Client: The target is an HPr family phosphocarrier protein from Oscillospiraceae: MIQKVKIAGVQQIKALVDAACGLDSDVGVHDANGEIADAKSILGILRLDYSRPVQIVSENERALRICVRAVTA

The starting nanobody, numbered sequentially along its chain, is: EVQLVESGGGLVQPGRSLTLSCAASGFSVDDDIVGWYRQAPGKQRELVAAILGGSSDYADSVKGRFTISRDNAKNSIYLQMNSLRPEDTALYYCAALVDEDYPLKRYWGQGTQVTVSS

In silico complex, binder last:
């Protein structure tokens, strides 16, 4: 399951990592350049290109909704 | 105006320690995401340490040897580098992601050279 989001601020990144770290399920983030990061990984997330929308990806629908809500709140 | 100014680089022997400093202005190191990158000759720039909120993370190649920290009163971030190895030789950059209008922009210092050699 995939949801495309625009990340425009530092607080959205902080919220995404915090939400992902509170979950047992894996959550990935894919940037428009094809780079992939674990949303629980601070270094992984910080390497991505946020100048274009990114994809939040999880096999767990609830985990995906939680992370997307954290970024869009 | 956002500025990052690195200092503390130099020539050191393997196994020794060095502390890098980064003085920040135009934003708060407490409120934003800060980190250290390095670029060795002929290699891509790599993120080696970062602080996000109250948490720190490190590249596997430096885990247990490097420690990132910040001093909010001095608006500065630091990289304590212990047990230095020749492969740590690189130009070290302080970097920050700062809240501004879209797109999210990363700011860089000019870099400080660290050379680890006998």
């Amino acid at each position: 399951m995939i949801q495309k989001v625009k990340i425009a601020g530092v607080q959205q990144i902080k919220a995404l990592v915090d939400a992902a770290c509170g979950l047992d399920s894996d959550v990935g983030v894919h940037d428009a350049n094809g780079e992939i990061a674990d949303a629980k990984s601070i270094l992984g997330i910080l390497r991505l290109d946020y100048s274009r929308p990114v994809q939040i990806v999880s096999e767990n629908e609830r985990a995906l909704r939680i992370c997307v809500r954290a970024v869009t709140a | 105006e956002v500025q990052l100014v690195e200092s503390g680089g130099g020539l050191v022997q393997p196994g020794r320690s060095l502390t890098l400093s980064c003085a920040a202005s135009g934003f708060s190191v407490d409120d934003d995401i800060v980190g250290w990158y390095r670029q060795a000759p002929g290699k891509q720039r790599e993120l080696v340490a970062a602080i996000l909120g109250g948490s720190s993370d490190y590249a596997d190649s430096v885990k247990g040897r490097f420690t990132i920290s910040r001093d909010n009163a001095k608006n500065s971030i630091y990289l304590q580098m212990n047990s230095l190895r020749p492969e740590d030789t690189a130009l070290y950059y302080c970097a920050a992601l700062v809240d501004e209008d879209y797109p999210l922009k990363r700011y860089w210092g000019q870099g400080t050279q660290v050379t680890v050699s006998s």

Consultant: All structures and effects of edits here are inferred from computational predictions, not measured.

Client: What does A50W/G53W do in the binder's CDR2?

Consultant: Predicted binding is far weaker. Binder A50 lies just within reach of target I42, L43 and L46, and G53 grazes target K14. The mutant cannot be placed reliably. There may be too little room for tryptophan, though either edit could be responsible.

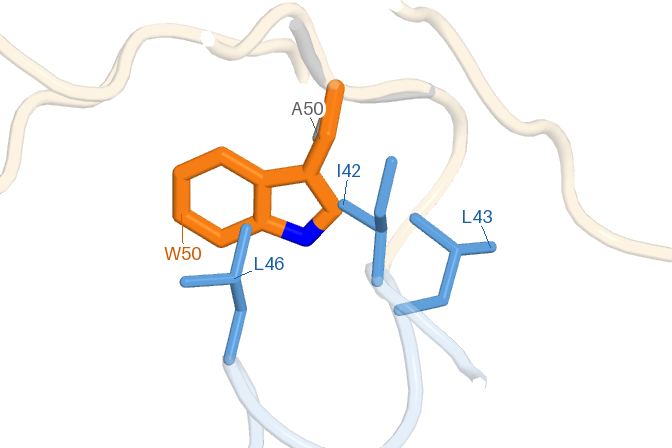
A50W overlaid on the earlier pose near target I42, L43 and L46, with the old side chain gray, the new orange and target residues blue. In every panel, a dashed line is a polar contact in that particular model; the text goes by what most predictions agree on, which may be fewer bonds.

Client: And S55R, in the same loop?

Consultant: It outperforms the start in silico and becomes the working design. Serine only brushes target I42, whereas arginine lies against C21 and I42 and forms a salt bridge with D18. Its length and positive charge probably suit this acidic spot beside nonpolar surface.

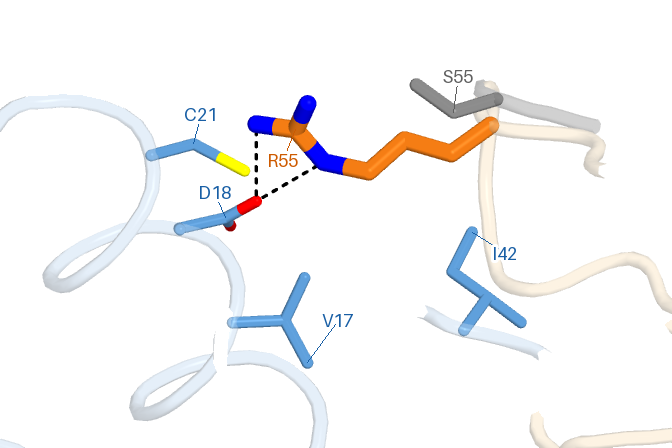
S55R with target V17, D18, C21 and I42.

Client: How about P103E/L104P in CDR3?

Consultant: The predicted effect is neutral, so neither edit is kept. Binder E103 adds a backbone hydrogen bond with target A8, and P104, like leucine, covers target G9, I13 and Y50. Binder Y102 loses contacts, including its hydrogen bond to target S51, which may offset the gain.

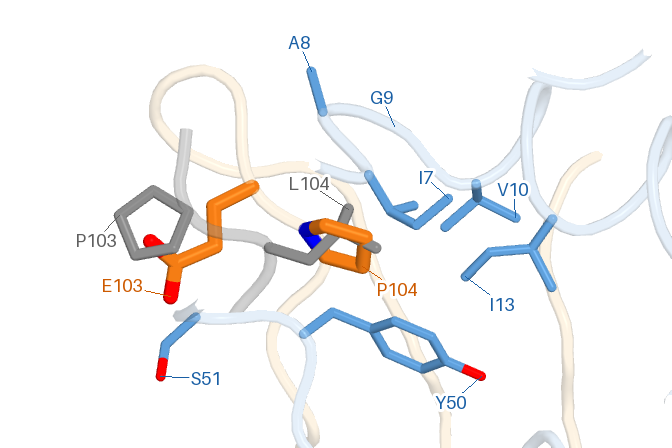
P103E/L104P with target I7, A8, G9, I13, Y50 and S51.

Client: What happens with I33L in CDR1?

Consultant: Predicted binding is stronger, and the edit stays. Leucine keeps the contact with target L46 but not I42, while binder A50 and D57 gain packing against target L43 and I42, respectively. Moving the side chain's branch may let these neighbours settle closer.

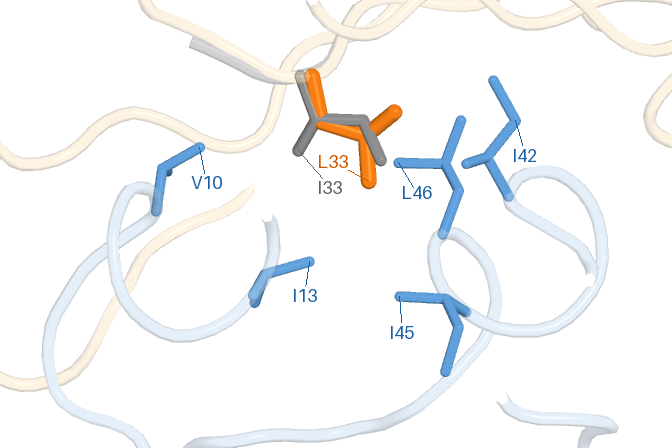
I33L with target V10, I13, I42, I45 and L46.

Client: And A50K/L104G, across CDR2 and CDR3?

Consultant: This mutant underperforms badly in silico and has no dependable pose. In the working design, A50 sits against target I42 and L43, and L104 against target G9 and Y50. Lysine probably crowds a nonpolar site with a charge, while glycine removes a packing side chain; their effects cannot be separated.

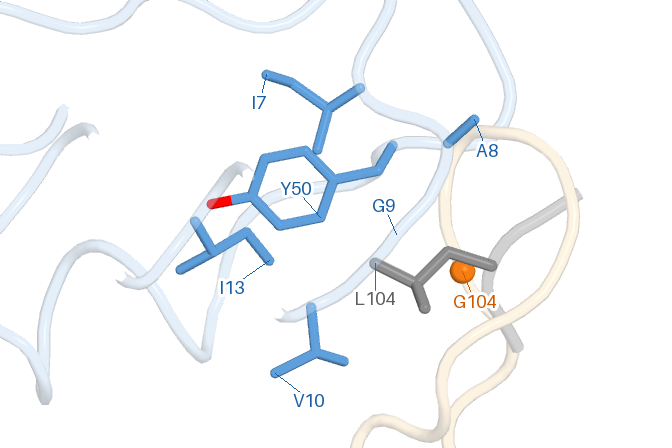
L104G overlaid on the earlier pose near target G9, V10, I13 and Y50.

Client: What does R55L do?

Consultant: Its predicted effect is negative, so arginine stays. Leucine still meets target I42 but loses the D18 salt bridge and the C21 contact, suggesting that nonpolar bulk alone cannot replace arginine's reach and charge.

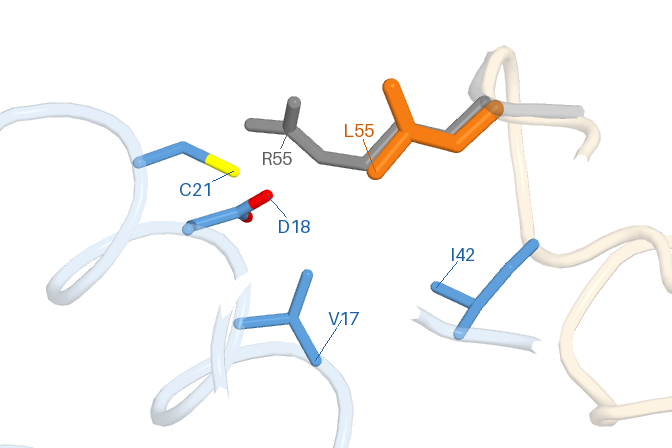
R55L with target V17, D18, C21 and I42.

Client: How does D57E/P103I, in CDR2 and CDR3, fare?

Consultant: It outperforms the working design in silico, and both edits carry forward. Binder E57 retains aspartate's hydrogen bond to target S41 and its packing against I42 and L43, adding packing against S41 and a hydrogen bond to the I42 backbone. Position 103 gives up target S51 and only skims A8. Glutamate's extra reach is a plausible explanation, but it is not tested alone.

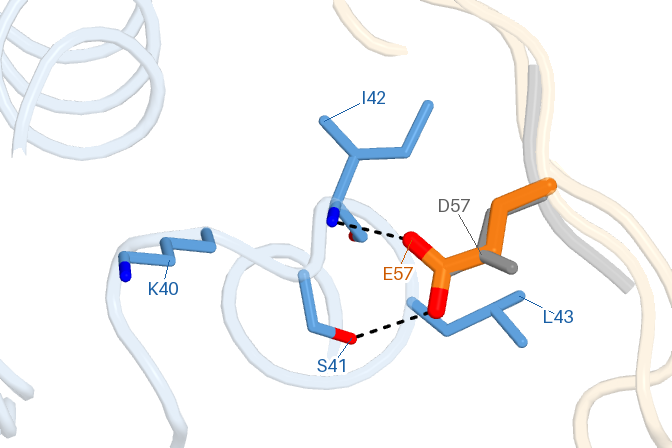
D57E with target K40, S41, I42 and L43.

Client: What about L52R/R106F, in the same two loops?

Consultant: Predicted binding is much weaker, with no trustworthy placement. Binder L52 normally rests on target K14 and I42, and R106 hydrogen bonds to the backbone of target L46 and L48. Arginine near K14 may be repelled, and phenylalanine's side chain cannot make those bonds. Either could matter.

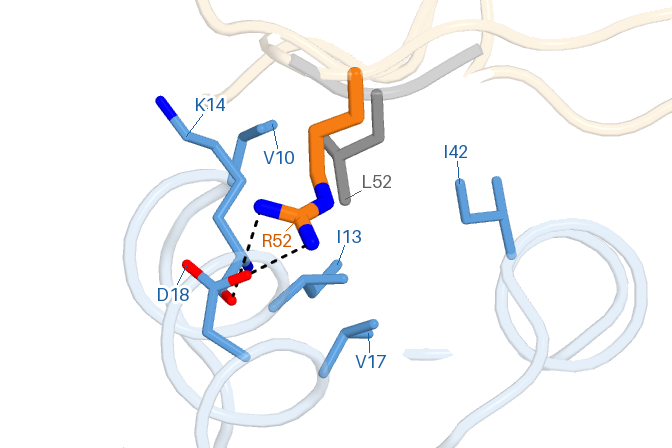
L52R with target I13, K14, V17, D18 and I42.

Client: And D32V/I103E, in CDR1 and CDR3?

Consultant: The predicted effect is positive, and both join the working design. Before and after, position 32 only grazes target V10 and position 103 target A8, so the contacts do not explain the gain.

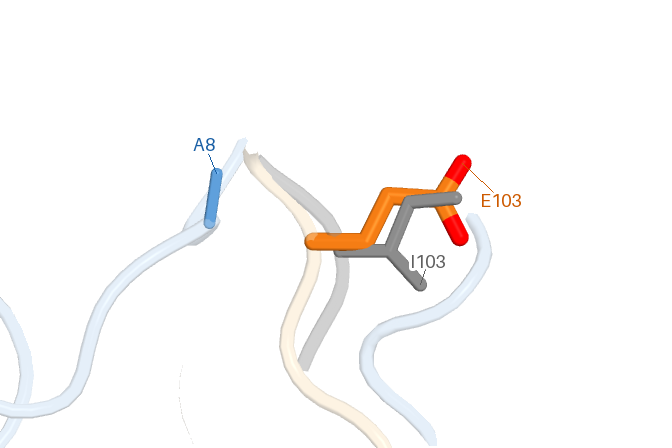
I103E with target A8.

Client: What comes of L52M/Y58G in CDR2?

Consultant: Predicted binding is about the same, and the working design stands. Methionine adds target I13 and V17 to leucine's K14 and I42, while position 58 stays marginal to target L43. A wider contact patch need not bring a net benefit.

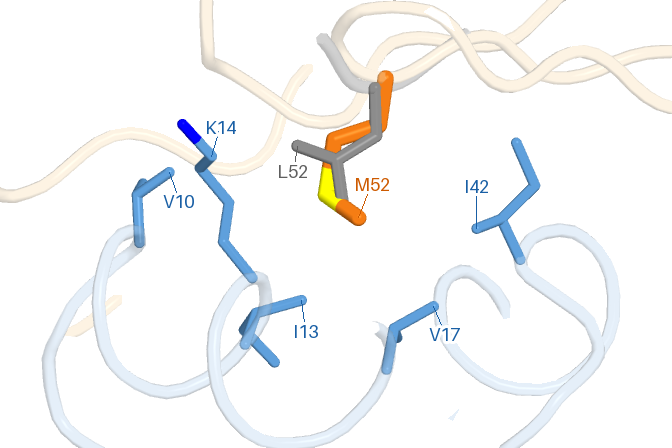
L52M with target V10, I13, K14, V17 and I42.

Client: And L97F/L104E in CDR3?

Consultant: The predicted effect is strongly negative. Binder L104 spans target I7 through V10, I13 and Y50, but glutamate retains only Y50. F97 keeps target L46 and trades Y50 for V10, and binder L33 and A50 also lose packing. A charge probably suits this largely nonpolar patch poorly, though phenylalanine's bulk may contribute.

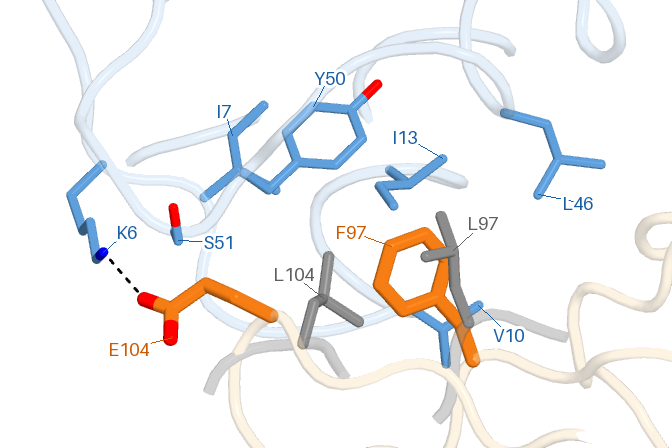
L97F/L104E with target I7, V10, I13, L46 and Y50.

Client: What about V34A/L104P, in CDR1 and CDR3?

Consultant: Predicted binding is stronger, so both are kept. Position 34 remains at the fringe of target L46. Proline holds target I7, G9, I13 and Y50 while releasing A8 and V10, and binder E103 gains a backbone hydrogen bond with target A8 and contact with S51. Proline may steady the loop, but it was part of a neutral pair earlier, so V34A or the intervening edits may matter.

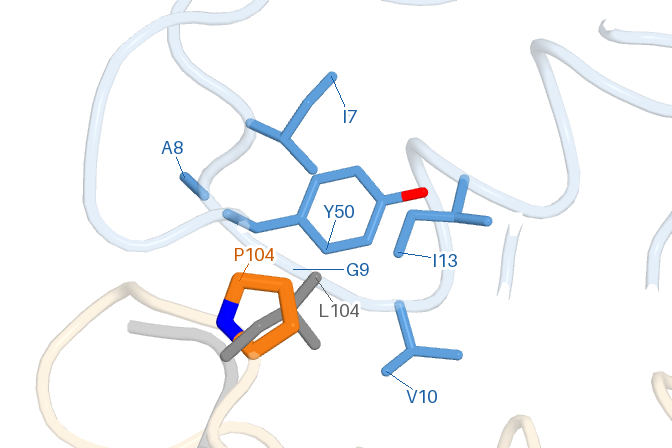
L104P with target I7, A8, G9, V10, I13 and Y50.

Client: How does S28D/S56T, in CDR1 and CDR2, compare?

Consultant: It roughly matches the working design in silico and is not adopted. Neither residue at 28 has a lasting target contact, and both at 56 merely brush target I42, consistent with peripheral roles.

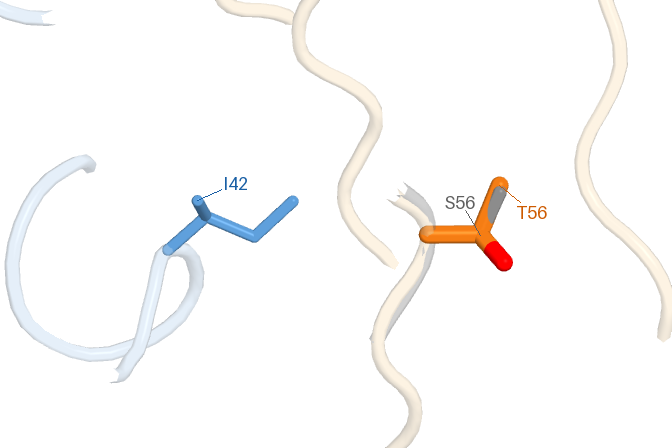
S56T with target I42.

Client: And D31I/E103A, in CDR1 and CDR3?

Consultant: The predicted effect is neutral, so neither carries forward. Isoleucine turns a glancing contact with target Q11 into packing, while A103 loses the backbone bond to target A8 and the packing against S51. These changes may cancel, or each may matter little.

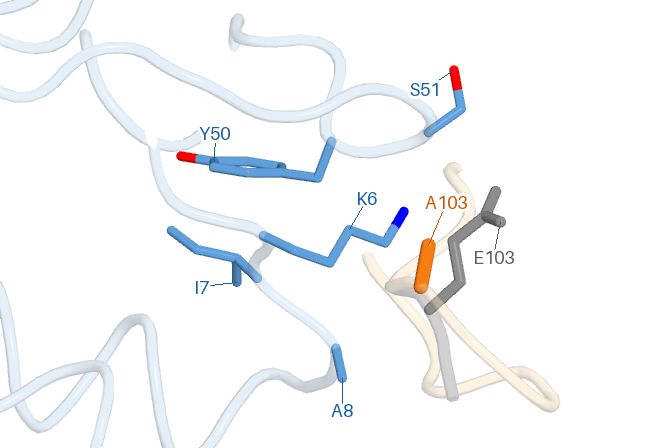
E103A with target K6, I7, A8, Y50 and S51.

Client: What does Y102D/R106K do in CDR3?

Consultant: Predicted binding hardly changes, and the working design stays. Position 102 has only faint target contacts either way. Arginine hydrogen bonds to the backbone of target L46, R47 and L48; lysine keeps the L46 bond and also leans on that residue. Another long, positive donor appears adequate.

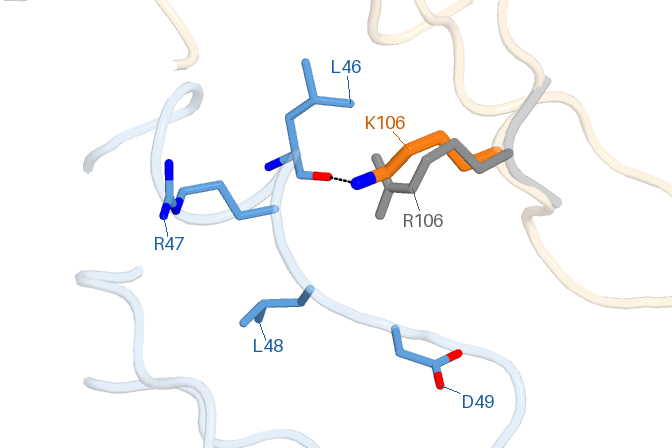
R106K with target L46, R47, L48 and D49.

Client: And A50M/E57I in CDR2?

Consultant: It underperforms by a wide margin in silico, and its pose is uncertain. Binder A50 and E57 both sit against target I42 and L43. Methionine may overfill that space, and isoleucine cannot reproduce glutamate's hydrogen bonds to target S41 and I42.

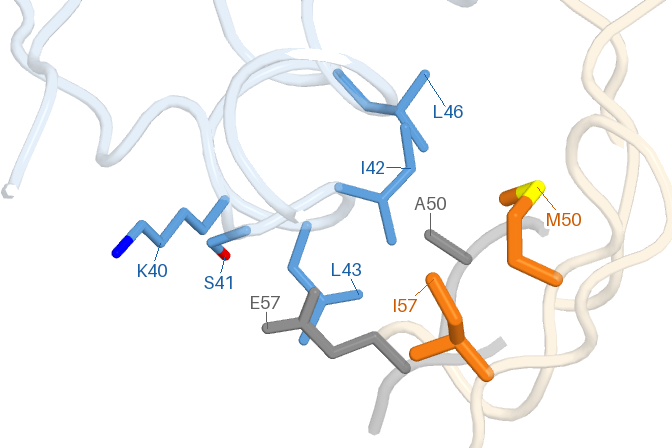
A50M/E57I with target K40, S41, I42, L43 and L46.

Client: What about L52V/L97H, in CDR2 and CDR3?

Consultant: Predicted binding is far weaker. The shorter valine keeps target K14 and I42 but loses V17, as does binder R55. Histidine still meets target L46 and Y50 but is more polar than leucine. Thinner packing, poorly accommodated polarity or both may be the cause.

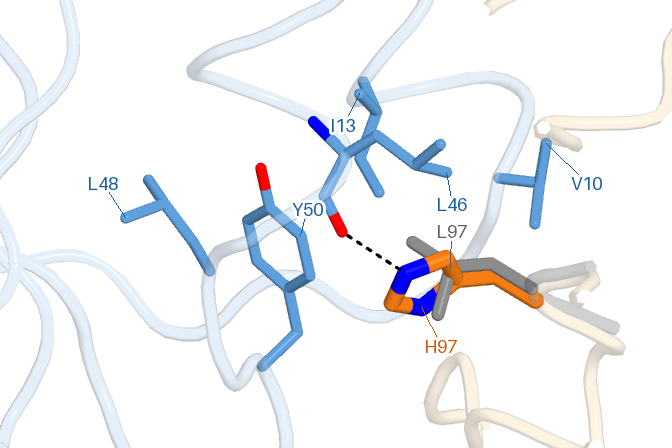
L97H with target V10, I13, L46, L48 and Y50.

Client: Which design comes out best overall?

Consultant: The working design carrying D32V/I33L/V34A/S55R/D57E/P103E/L104P. It far outperforms the start in silico, and its interface is confidently modelled. Its sequence is: EVQLVESGGGLVQPGRSLTLSCAASGFSVDDVLAGWYRQAPGKQRELVAAILGGRSEYADSVKGRFTISRDNAKNSIYLQMNSLRPEDTALYYCAALVDEDYEPKRYWGQGTQVTVSS

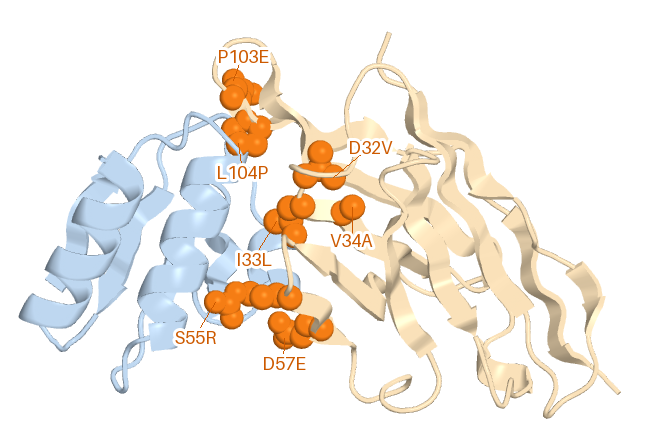
The final complex, with the target pale blue, the binder pale orange and side chains that differ from the start as orange spheres.

Client: So what does this target want from a binder?

Consultant: The predictions favor nonpolar cover for the target's helical patch around I42, L43 and L46, supplied by binder L33, A50, L52, L97 and framework L47. Leucine or methionine appears to fit at 52. At 104, proline or leucine covers target G9, I13 and Y50.

Around that core, they favor polar side chains with reach: arginine at 55 for target D18, glutamate at 57 for target S41 and the I42 backbone, and arginine or lysine at 106 for the backbone at target L46. Binder D99 and E103 bond to the target backbone at V10 and A8, respectively, though 99 is never varied and 103 seems tolerant.

They disfavor leucine at 55. With less certainty, because these edits come in pairs, they also argue against bulky residues at 50, arginine or valine at 52, isoleucine at 57, aromatic rings at 53, 97 or 106, and glycine or glutamate at 104.